# Substitutions in a nanobody against a Lachnospiraceae ubiquitin-like domain-containing protein

The starting design was a 118-residue nanobody modelled with its CDR3 lying between a strand and a helix of the target, a ubiquitin-like domain-containing protein from Lachnospiraceae. All structures and binding effects described here were predicted by computation, and none was measured.

Target sequence: MENIIVTVTDEAGHFSYDIEVSTKLEMNKLLNDIVEALNGYNPELFLNALRYEVVCIRTNRIIGSGDTLEDAGIWNGDILVLKRKESTYE

Starting nanobody: QVQLVQSGGGLVQAGGSLRLSCAASVRMNENSVMGWYRQAPGKQRELVADITSSDITKYADSGKGRFTISRDNAKNTVYLQMNRLKPEDTAVYYCHATYYGRVIVTAWGQGTQVTVSS

Numbering is sequential along each chain and follows no antibody scheme. Binder I104 and T106 made backbone hydrogen bonds with target strand residues E20 and D18. Binder V103 lay against target I19, V21 and D33, and binder V105 against Y17, I19, L38 and Y41. Along the target helix, binder Y99 covered A37 and Y41, while binder R102 reached D33 and E36. Every substitution was made in the binder, on the best version so far, called the working design.

## Step 1: R102G

With R102G, predicted binding went down. The arginine had rested on target D33 and formed a salt bridge with E36. Glycine could not be placed reliably, but it has no side chain to serve this acidic patch, a likely reason for the loss. R102 was kept.

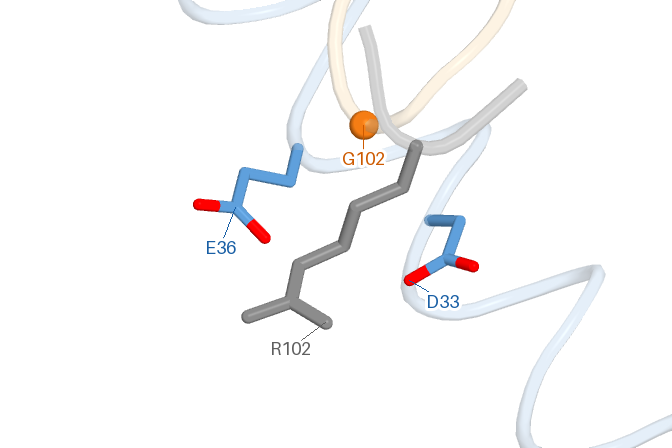
R102G is shown with the old side chain in gray, the new residue in orange, and target D33 and E36 in blue. The close-ups each come from a single predicted structure, whose polar contacts are dashed; a bond that most other predictions lack is treated as absent in the text.

## Step 2: T98I

In the presence of T98I, modelled binding appeared diminished. This CDR3 threonine had only grazed target Y41, and the isoleucine's position was uncertain, so the contacts did not explain the decline. T98 stayed.

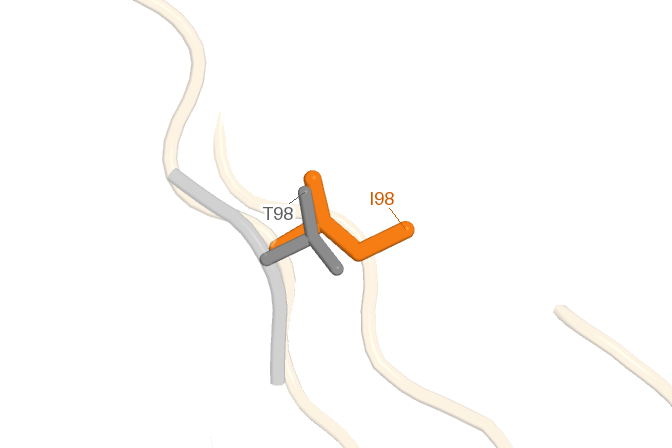
T98I is shown with no target residue close enough to draw.

## Step 3: N29G

The predicted grip of the N29G variant neither tightened nor loosened appreciably. N29, in CDR1, had barely reached target G40 and probably contributed little, although the glycine's placement was unclear. The substitution was not adopted.

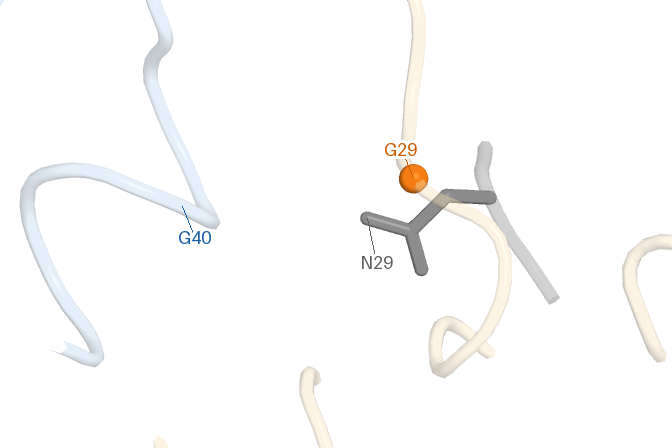
N29G is shown beside target G40.

## Step 4: V26I

With V26I, computed binding stayed about level. Both side chains merely brushed target Y41 from CDR1, so the extra carbon apparently found little to engage. Binder Y99 also lost its contact with target A37. V26 was retained.

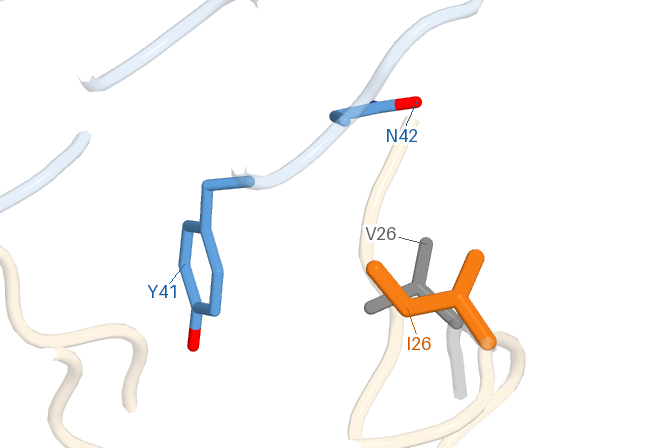
V26I is shown with target Y41 and N42.

## Step 5: V103K

In the presence of V103K, predicted binding appeared reduced. Valine had nestled against target I19, V21 and D33. No dependable arrangement emerged for lysine, whose length and charge probably suited this largely nonpolar site poorly despite the nearby aspartate. The starting design remained the working design.

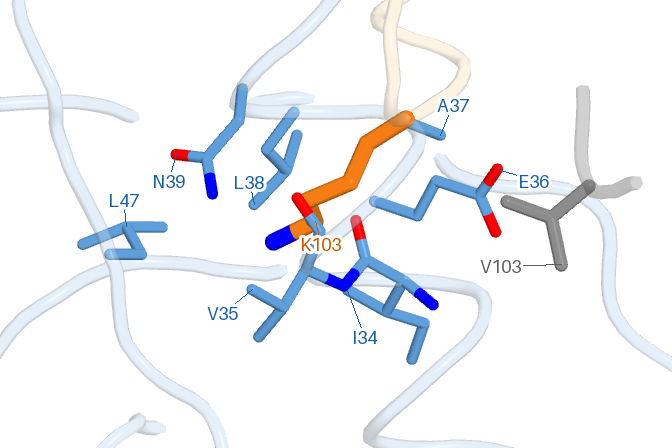
V103K is laid onto the earlier design's pose, with target residues including I34, E36, A37 and L38.

## Step 6: A97V and A107S

The modelled grip of the variant carrying A97V and A107S tightened. Position 97 exchanged a backbone hydrogen bond to target Y41 for packing against it. S107 kept the alanine's contact with target Y17 and added both packing and a hydrogen bond with Y41. Binder Y99 also gained contact with target G40, and binder R102 with E36.

A tyrosine offers a ring to nonpolar neighbours and a hydroxyl to polar ones, so fuller engagement of target Y41 plausibly explained the gain. Both substitutions entered the working design.

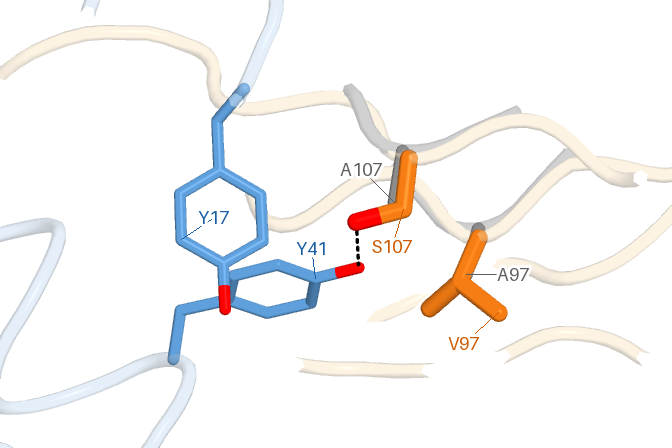
A97V and A107S are shown with target Y17 and Y41.

## Step 7: R102H

With R102H, predicted binding fell. In the working design, R102 lay against target D33 and E36, now forming its salt bridge with D33, close to the positive target K29. Histidine, whose position was unresolved, is shorter and mostly uncharged, and so probably a poorer partner for the acids. It was discarded.

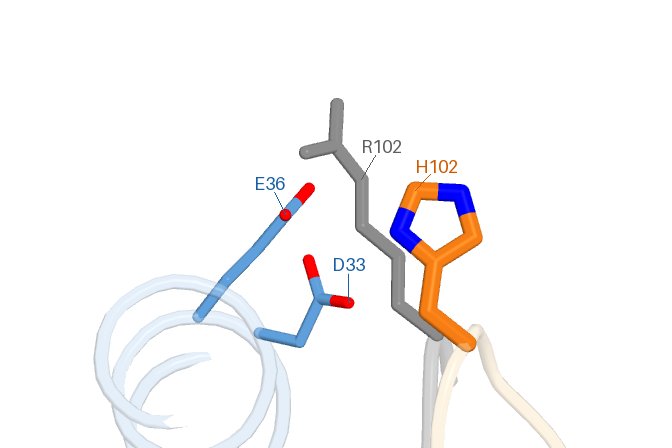
R102H is shown with target D33 and E36.

## Step 8: G101Y

In the presence of G101Y, computed binding appeared greatly diminished. Glycine had made no consistent target contact and the tyrosine could not be located with confidence, leaving the drop unexplained. The working design was unchanged.

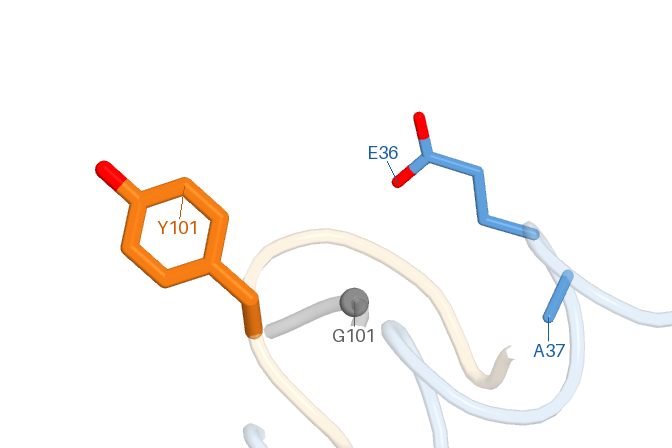
G101Y is shown with target E36 and A37.

## Step 9: R102L

The predicted grip of the R102L variant loosened sharply. Leucine had no reliable placement, and it cannot replace the arginine's salt bridge with target D33. Nonpolar bulk seemed no substitute for positive charge here, and R102 stayed.

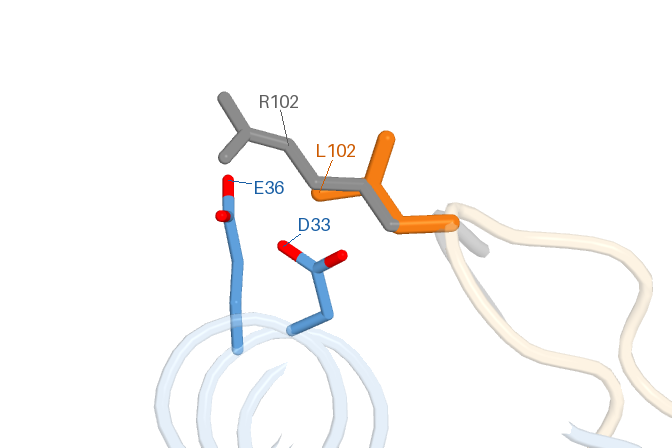
R102L is shown with target D33 and E36.

## Step 10: S107A

With the reversion S107A, modelled binding went down. Serine had touched target Y17 and hydrogen-bonded to Y41, whereas alanine, placed only uncertainly, lacks the hydroxyl. Because V97 was still present, this step isolated a contribution from the serine, probably through that bond. S107 was kept.

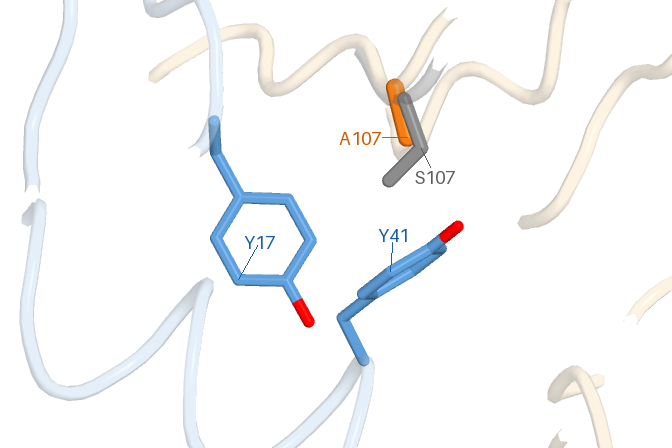
S107A is shown with target Y17 and Y41.

## Step 11: V105N and T106M

In the presence of V105N and T106M, predicted binding appeared much weaker. V105 had occupied a pocket formed by target Y17, I19, A37, L38 and Y41, while T106 paired with the backbone of target D18. Neither replacement was positioned reliably. A polar amide in that hydrophobic pocket was a plausible cost, but its effect could not be separated from the methionine's. Both were dropped.

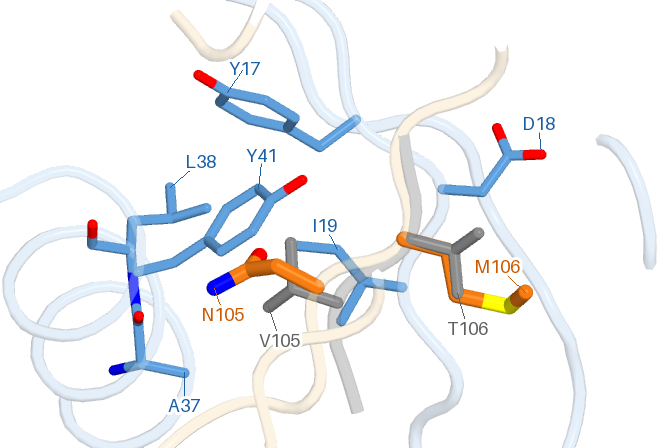
V105N and T106M are laid onto the earlier design's pose, with target Y17, D18, I19, A37, L38 and Y41.

## Step 12: V105I

The computed grip of the V105I variant tightened. Like valine, isoleucine contacted target Y17, I19, A37, L38 and Y41, and its extra carbon probably filled the pocket more completely. The gain came even though binder R102 lost its salt bridge with target D33. I105 joined the working design.

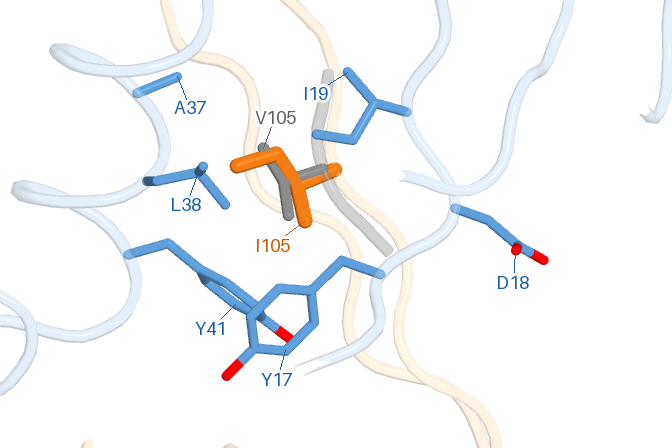
V105I is shown with target Y17, D18, I19, A37, L38 and Y41.

## Step 13: R102K

With R102K, predicted binding went up. The arginine had by now returned to a salt bridge with target E36 but still lay near the like charge of target K29. Lysine preserved that bridge and the packing on D33 and E36 without the close approach to K29, which suggested similar attraction with less repulsion. K102 was carried forward.

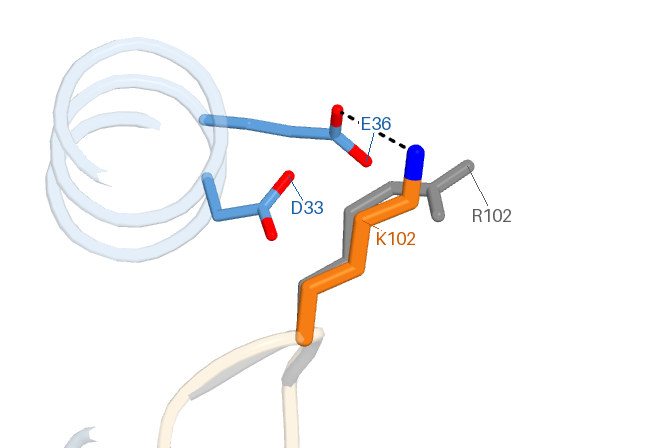
R102K is shown with target D33 and E36.

## Step 14: I104L and I105V

In the presence of I104L and I105V, modelled binding appeared strongly diminished. L104 kept the backbone hydrogen bond and packing with target E20, and V105 touched the same pocket residues, so the contacts did not account for the loss. Undoing step 12 probably contributed, and leucine may have supported the strand less well than β-branched isoleucine, though it was never tested alone. Neither was kept.

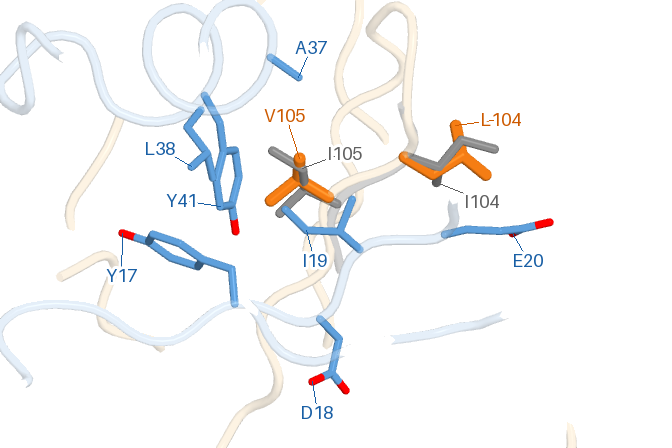
I104L and I105V are shown with target Y17 through E20, A37, L38 and Y41.

## Step 15: R27K and G101Y

The predicted grip of the variant carrying R27K and G101Y tightened. Position 27, in CDR1, had no persistent target contact before or after, and Y101 only skimmed target E36 and A37, so the contacts offered little explanation. G101Y alone had fared far worse in step 8. The difference could have reflected R27K or the intervening arrival of K102 and I105. Both substitutions entered the working design.

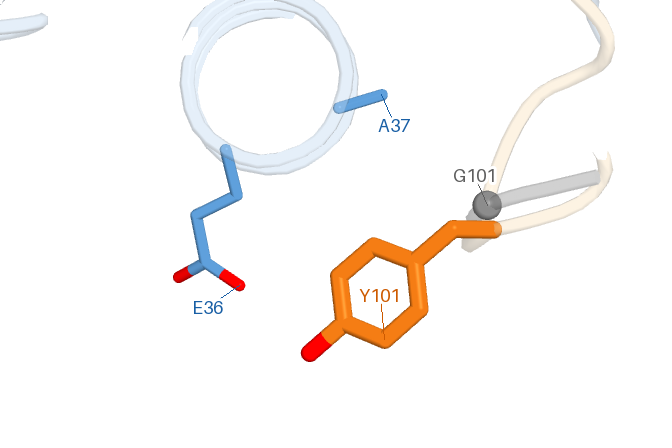
G101Y is shown with target E36 and A37.

## Step 16: Y101F and K102S

With Y101F and K102S, computed binding dropped steeply. F101 settled against target E36 and A37, while S102 touched target D33 and hydrogen-bonded to its backbone, but the salt bridge with E36 was gone. Loss of charge fitted the earlier results at position 102, although removing the tyrosine hydroxyl may also have mattered. The pair was rejected.

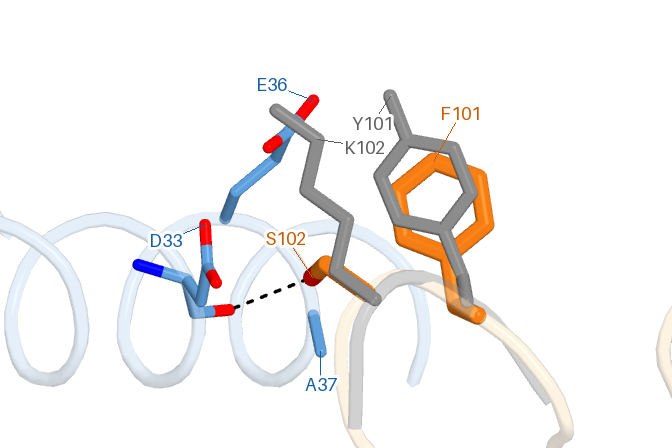
Y101F and K102S are shown with target D33, E36 and A37.

## Step 17: Y99T and V103M

In the presence of Y99T and V103M, predicted binding appeared greatly reduced. Y99 had spanned target A37, G40 and Y41, whereas threonine reached only Y41. M103 kept the valine's contacts with target I19, V21 and I34 and added D33 and A37.

Elsewhere, binder Q1 shifted from target S16 and Y17 to F15, and binder V97 left Y41, while binder Y101 and S107 gained contact with target G40 and Y17, respectively. Reduced coverage of the helix, crowding by methionine or both could have been responsible. Neither substitution was adopted.

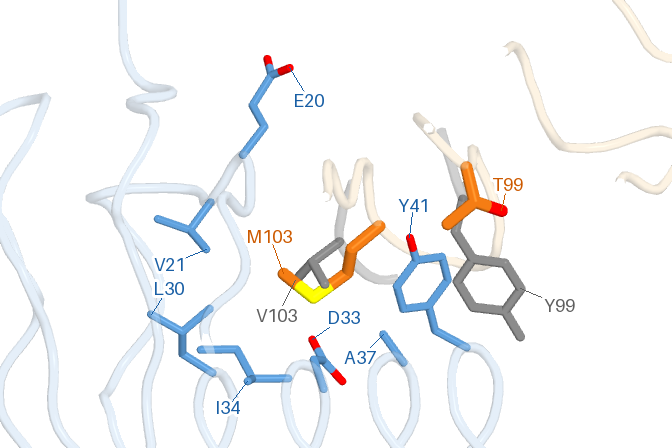
Y99T and V103M are shown with target residues including V21, D33, I34, A37 and Y41.

## The resulting design and what the target favors

The best design came from step 15 and carried R27K, A97V, G101Y, R102K, V105I and A107S. It was predicted to bind far better than the start, and its interface was modelled with confidence.

Final nanobody: QVQLVQSGGGLVQAGGSLRLSCAASVKMNENSVMGWYRQAPGKQRELVADITSSDITKYADSGKGRFTISRDNAKNTVYLQMNRLKPEDTAVYYCHVTYYYKVIITSWGQGTQVTVSS

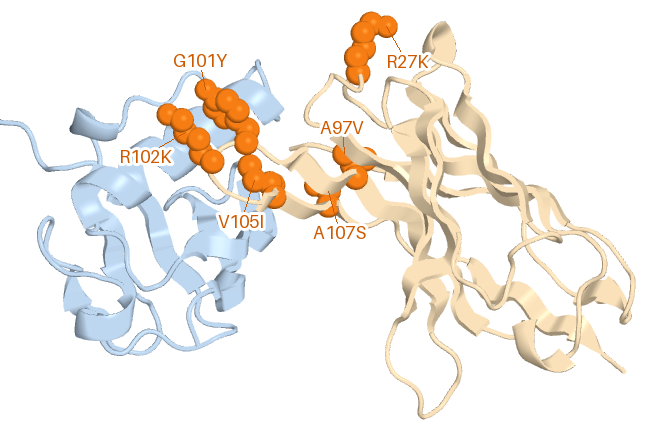
The final complex is shown with the target in pale blue, the binder in pale orange and the side chains that differ from the start as orange spheres.

The predictions favored a CDR3 that paired with the target strand, through the backbones of binder I104 and T106, and set branched nonpolar side chains between that strand and the helix. Valine suited binder position 103, against target I19, V21 and I34, and isoleucine was preferred to valine in the pocket around position 105. Target Y41 was a hub, surrounded by binder V2, V97, Y99 and I105 and hydrogen-bonded by the small, polar S107. The acidic target residues D33 and E36 favored a positive charge at binder position 102, with lysine ahead of arginine.

The predictions disfavored uncharged residues at binder position 102, lysine at 103, isoleucine at 98 and loss of the hydroxyl at 107. Paired substitutions argued more tentatively against a polar residue at 105, leucine at 104, methionine at 103 or 106, and a small residue at 99. Tyrosine at 101 was acceptable only in the company of other changes.